Interviewer: An arginine on a target loop draws the starting nanobody's acidic side chains to it. The target is a heme/steroid binding protein from Arcicella: MLKKYSKSQLSLRNGQDRDEIWVAYKGHIYDVTHSRLWRNGKHYEHWAGQDLTDELKDAPHTDKVFEKFVVVGELV

The starting nanobody, numbered sequentially rather than by an antibody scheme, is: QVQLQESGGGLVQAGGSLRLSCTVSGRDILDIIVGWFRQAAGKGREFVAAMNADLGLTYHTDSVKGRFTISKDSAKNTMYLQMNSLKPEDTAVYYCAHSLNEFYVEKESVYRNWGQGTQVTVSS

The predicted pose of the binder on its target:
């Protein structure tokens, strides 16, 4: 059902190479393009288009945050 | 530069209520996480509650769940902490602070700018 994207395809959705901002977490790719924190936070410039699974492994609220965003596909 | 100013502290009897305000300048509250921390005498600063206003997400430490409610007024760029059913154990200096990290909202080290604090004293 969901489209599959490679890491290379994901990395293009960083708000600069393409207008979308996508991130992956635990195999799912989330569209965070309209998040104000992602658009305005300089910290997230390095995370856009990346798989954040390892980065967020100790974050207790990660699922709660990502539930607010649309899943656009799966990372392979 | 982001500046935060708390207000609304005071003396209240156990079982009473107070509403704290955190007015933010320099950034829109929809662009940040606003968190509330408290520090009782002789103790470290501990997480109380936070809001990701853009996503409408709120967070509370277990000891205040059901008693404290966090809310916003975007027109005033202000975050509120409504504290009900106050206990002597809630006595502390309350600080608001801002963060850009929506994943680690309980972690004091991710908060960048802090208010000066407002005293809440709950008498038994």
């Amino acid at each position: 059902m969901l489209k599959k994207y490679s890491k290379s395809q994901l990395s293009l959705r960083n708000g600069q190479d393409r207008d979308e901002i996508w991130v992956a977490y635990k195999g799912h790719i989330y569209d965070v393009t309209h998040s104000r924190l992602w658009r305005n936070g300089k910290h997230y410039e390095h995370w856009a288009g990346q798989d954040l699974t390892d980065e967020l492994k100790d974050a207790p609220h990660t699922d709660k945050v990502f539930e607010k965003f649309v899943v656009v596909g799966e990372l392979v | 530069q982001v500046q935060l100013q708390e207000s609304g502290g005071g003396l209240v009897q156990a079982g009473g209520s107070l509403r704290l305000s955190c007015t933010v300048s320099g950034r829109d509250i929809l662009d940040i996480i606003v968190g509330w921390f408290r520090q009782a005498a002789g103790k470290g600063r501990e997480f109380v509650a936070a809001m990701n206003a853009d996503l409408g997400l709120t967070y509370h430490t277990d000891s205040v769940k059901g008693r404290f409610t966090i809310s916003k007024d975007s027109a005033k760029n202000t975050m509120y902490l409504q504290m009900n059913s106050l206990k002597p154990e809630d006595t502390a200096v309350y600080y608001c602070a801002h963060s850009l990290n929506e994943f680690y909202v309980e972690k004091e080290s991710v908060y960048r700018n802090w208010g000066q604090g407002t005293q809440v004293t709950v008498s038994s």

How do they meet?

Designer: Every structure and binding effect here is computed, not measured. That arginine, the target's R36, forms salt bridges with D28 and D31 of the nanobody's CDR1. CDR2 lies along the target's K64 and K68, while CDR3 sets F103 among aromatic and aliphatic side chains. Each step is compared with the reference, the best design so far.

Interviewer: Do I33→V in CDR1 and L57→Y in CDR2 reduce binding?

Designer: Yes, predicted binding falls sharply. The shorter V33 nearly loses the target's L37, and Y57 trades the target's V65 for E67. Both give up hydrophobic contact, so either could be responsible.

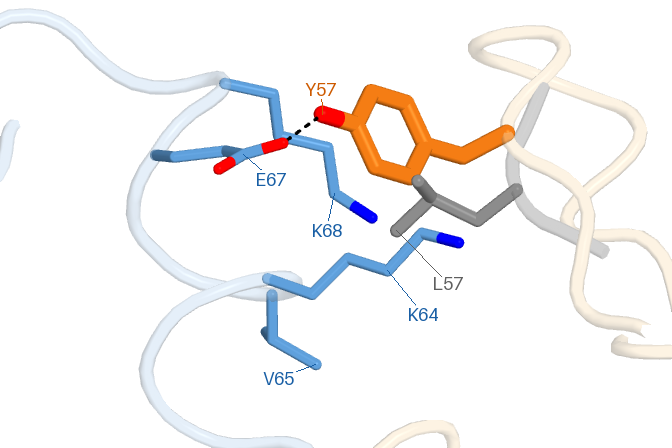
L57→Y beside target K64, V65, E67 and K68, with the old side chain gray, the new one orange and the target's residues blue. Each close-up shows one of several predicted models, with close polar atoms joined by dashes; a bond that most other predictions lack is treated as absent in the text.

Interviewer: Is the variant with D54→E in CDR2 and E102→A in CDR3 a poorer binder?

Designer: Yes, it is predicted to be poorer. E54 adds a hydrogen bond to the target's S35, but A102 gives up the target's L37, V65 and W38, keeping only a backbone bond to Y44. Stripping that side chain may be the cost.

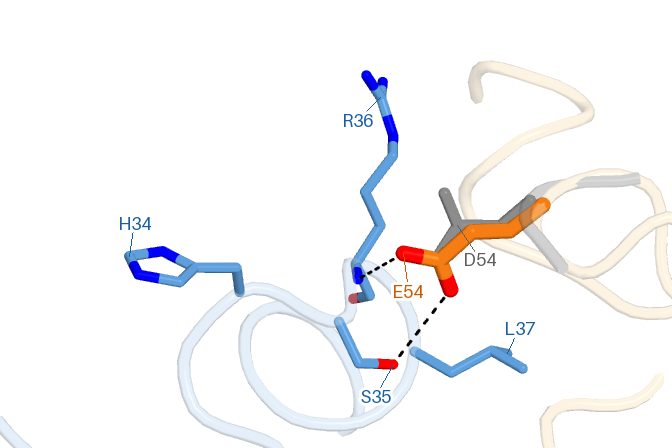
D54→E with target H34, S35, R36 and L37.

Interviewer: Real talk, is N101→D in CDR3 bad news?

Designer: Yes, modelled binding suffers. D101 rests against the target's Y44, which asparagine only grazed, but the nanobody's F103 loses the target's W47. The new charge gains no hydrogen bond, which may leave it poorly compensated.

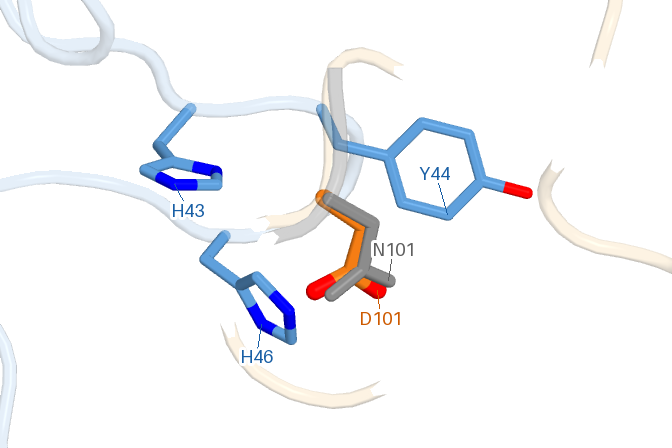
N101→D with target H43, Y44 and H46.

Interviewer: How does L55→I in CDR2 affect the favourability of binding?

Designer: It goes down in the prediction. Isoleucine still touches the target's K68 and F69, but the backbone hydrogen bond to K68 disappears. Branching close to the backbone may disturb the loop's fit.

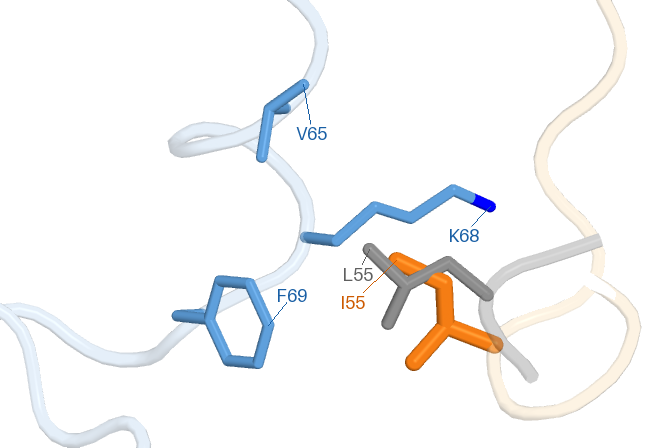
L55→I with target V65, K68 and F69.

Interviewer: Do L55→V and L57→I reduce binding?

Designer: Yes, the model has it weaker. V55 loses both the backbone bond to the target's K68 and the contact with F69, while I57 lets go of the target's V65. That fits a preference for leucine at 55, though the mutations aren't separated.

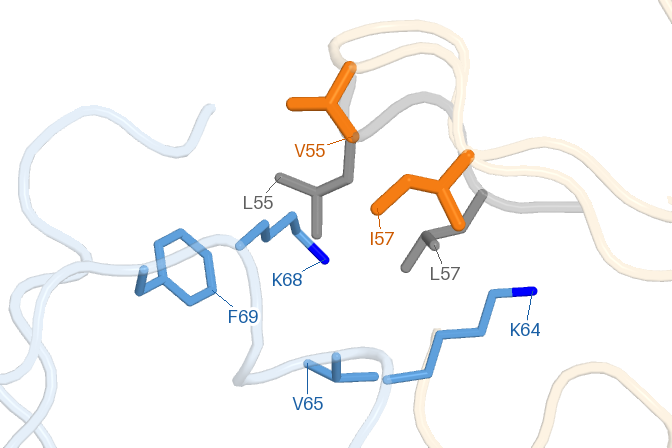
L55→V and L57→I with target K64, V65, K68 and F69.

Interviewer: Is the variant with N101→D and E102→M a poorer binder?

Designer: No, it is a better predicted binder, and becomes the reference. M102 lies against the target's L37, W38 and H43, with a backbone bond to H43, and D101 now hydrogen-bonds to the target's H46. Since D101 alone hurt, methionine or the pairing seems responsible. A flexible, nonpolar chain plausibly suits that patch better than glutamate's charge.

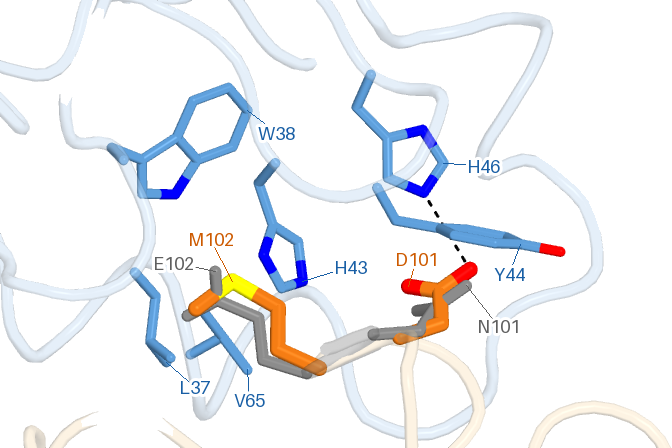
N101→D and E102→M with target L37, W38, H43, Y44, H46 and V65.

Interviewer: Are D101→N and V105→Y, both in CDR3, bad news?

Designer: Yes, predicted binding suffers badly. Y105 makes fuller contact with the target's H61, but N101 lacks the bond to H46, and the nanobody's Y104 loses its bond to the target's E55 backbone. The loop may be shifting, through either mutation.

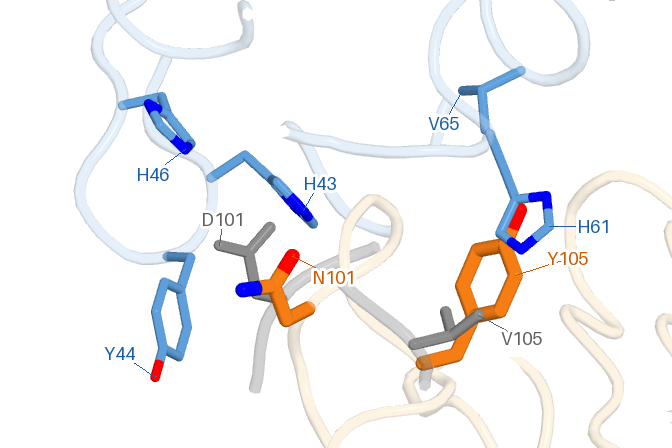
D101→N and V105→Y with target H43, Y44, H46, H61 and V65.

Interviewer: What do M102→V and E106→T in CDR3 do to favourability?

Designer: It drops steeply in the model. V102 keeps methionine's partners, whereas the shorter T106 loses glutamate's hydrogen bond to the target's H61. That is the clearest loss, but valine may also fill its space less well.

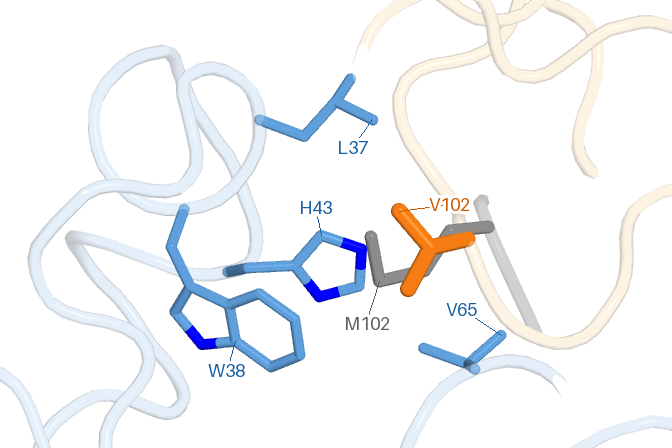
M102→V with target L37, W38, H43 and V65.

Interviewer: Do L30→D in CDR1 and M102→Q reduce binding?

Designer: No, predicted binding holds, and the reference stays. Q102 keeps the target's L37 and H43 and swaps W38 for V65, suggesting that a long, uncharged chain can serve. D30 touches the target's R36 without forming a salt bridge, and the nanobody's D28 loses its own.

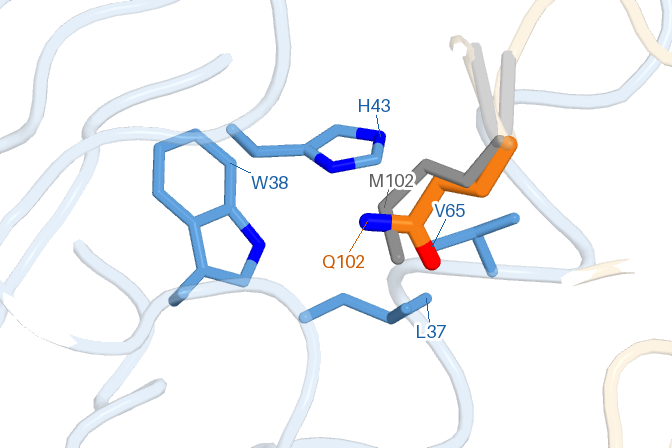
M102→Q with target L37, W38, H43 and V65.

Interviewer: Is the variant with only D54→E a poorer binder?

Designer: No, it is predicted to bind better, and is the new reference. E54 keeps aspartate's bonds to the target's S35 and R36 backbone, while adding contact with S35 and a bond to the L37 backbone. The extra reach seems useful. Its earlier setback therefore probably came from A102, although the background differed.

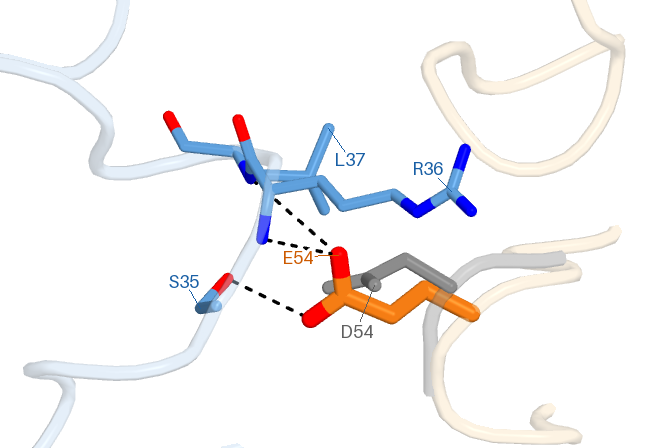
D54→E with target S35, R36 and L37.

Interviewer: Is L30→R bad news?

Designer: No, the prediction is neutral, so it isn't kept. R30 lies against the target's R36 as leucine did. Like charges are now close, yet there is no clear penalty, perhaps because nearby nanobody aspartates offset them.

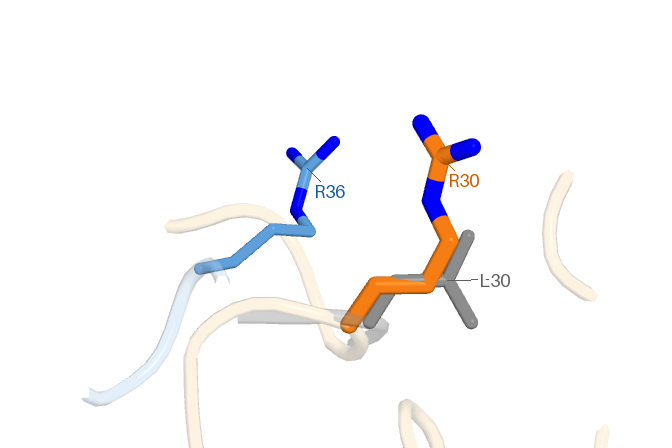
L30→R with target R36.

Interviewer: How do N52→T and L57→V, both in CDR2, affect favourability?

Designer: It goes up in the model, and both enter the reference. T52, like asparagine, hardly reaches the target's L37, and V57 keeps the target's K64, V65 and K68. The nanobody's Y59 and M102 now also reach V65, so the smaller valine may let its neighbours settle closer.

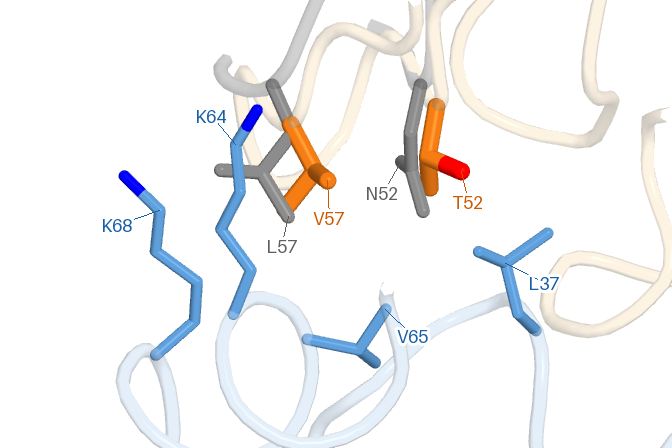
N52→T and L57→V with target L37, K64, V65 and K68.

Interviewer: Does Y104→D in CDR3 reduce binding?

Designer: Yes, it is expected to. Tyrosine lies against the target's L56, D58 and A59 and hydrogen-bonds to the backbone of E55 and D58. Aspartate only brushes the target's A59 and P60. It is probably too short, and its charge is unlikely to suit this acidic stretch.

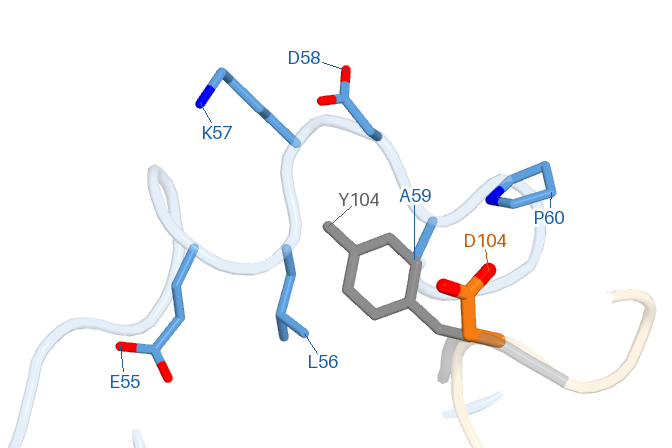
Y104→D with target E55, L56, K57, D58, A59 and P60.

Interviewer: Is the variant with E54→N and Y104→V a poorer binder?

Designer: Yes, far poorer in the prediction. N54 touches the target's L37 but loses the bonds to S35 and R36, and V104 retains only the target's A59. Both shorter side chains abandon backbone hydrogen bonds on the target, so both may contribute.

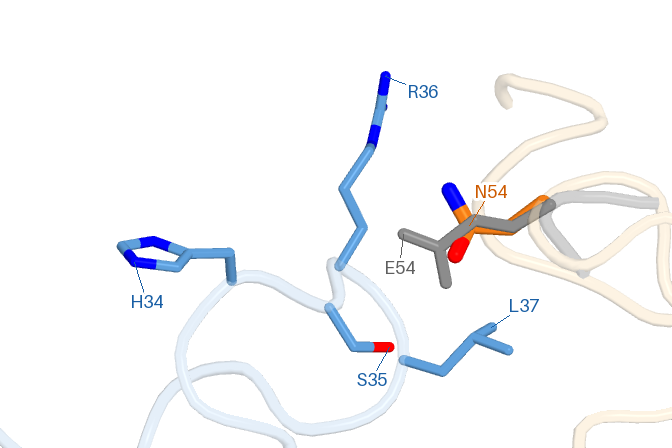
E54→N with target H34, S35, R36 and L37.

Interviewer: Is L30→Y bad news?

Designer: No, modelled binding is about the same, and leucine stays. Tyrosine simply takes over the contact with the target's R36. Together with the arginine result, that suggests a tolerant position.

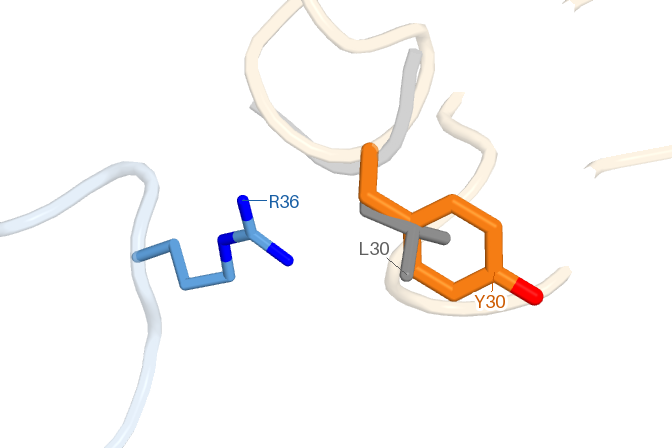
L30→Y with target R36.

Interviewer: How does going back with V57→L affect favourability?

Designer: Predicted favourability goes down. Leucine touches the same target residues, K64, V65 and K68, but the nanobody's Y59 loses V65 and its D101 loses the bond to H46. With T52 unchanged, this isolates valine's advantage, which seems to lie in how the surrounding residues fit.

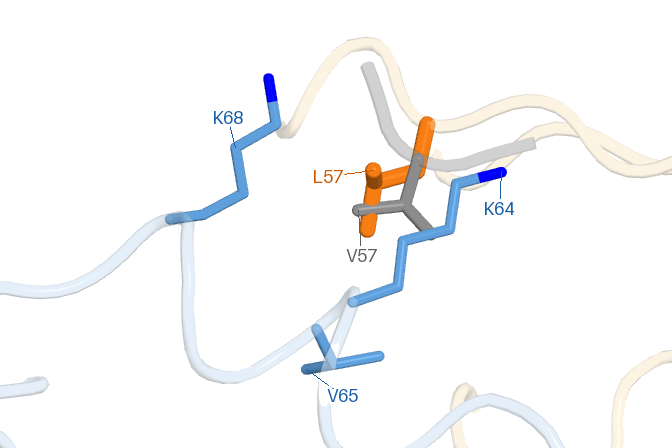
V57→L with target K64, V65 and K68.

Interviewer: Do L30→V and F103→W reduce binding?

Designer: Yes, greatly, by the prediction. V30 still touches the target's R36. W103 keeps phenylalanine's partners and adds the target's A59, but the nanobody's D101 loses its H46 bond and M102 loses L37. Given the tolerance at 30, I suspect the larger ring crowds the pocket, though it isn't tested alone.

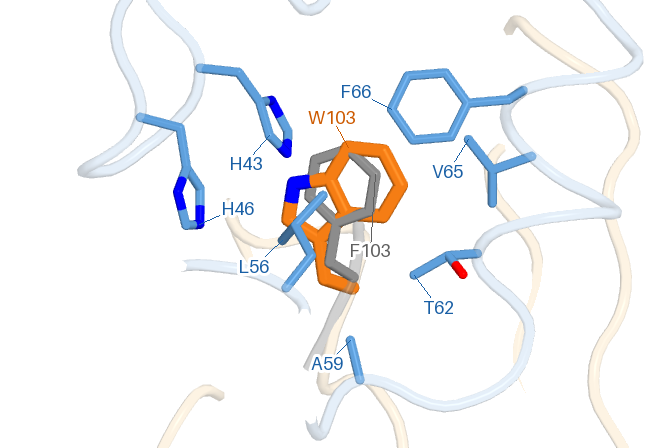
F103→W with target H43, H46, L56, A59, T62, V65 and F66.

Interviewer: Which design comes out best?

Designer: The one carrying N52→T, D54→E, L57→V, N101→D and E102→M. It is predicted to bind far better than the start, with a confidently modelled interface. Its sequence is: QVQLQESGGGLVQAGGSLRLSCTVSGRDILDIIVGWFRQAAGKGREFVAAMTAELGVTYHTDSVKGRFTISKDSAKNTMYLQMNSLKPEDTAVYYCAHSLDMFYVEKESVYRNWGQGTQVTVSS

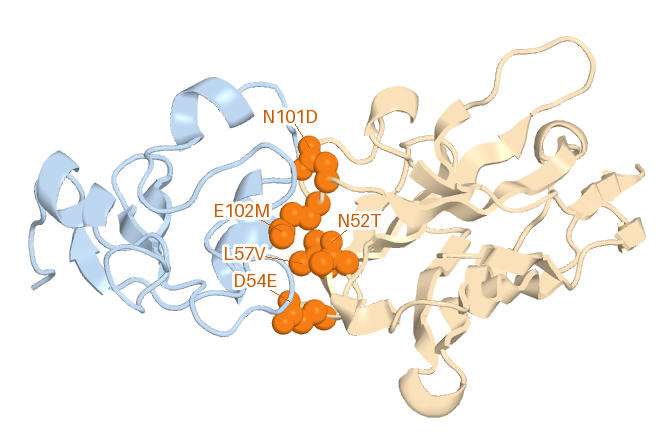
The final complex, with the target pale blue, the nanobody pale orange and side chains that differ from the start as orange spheres.

Interviewer: So what does this target want from a binder?

Designer: In CDR3, the predictions favor phenylalanine at 103, in the pocket lined by the target's W38, H43, H46, L56, T62, V65 and F66, and tyrosine at 104 to reach the backbone of the target's E55 and D58. They favor a long, uncharged residue at 102, with aspartate at 101 alongside it to bond to the target's H46. The binder's E106, facing the target's H61, looks worth keeping.

In CDR2, they favor glutamate at 54 for the target's S35 and R36, leucine at 55 for K68 and F69, and compact valine at 57 near V65. In CDR1, D28 and D31 pair with the target's R36, though neither is varied, while position 30 is forgiving.

They argue against branching near the backbone at 55 and shortening 104. Less certainly, since those mutations come in pairs, they discourage small residues at 102 and extra bulk at 103.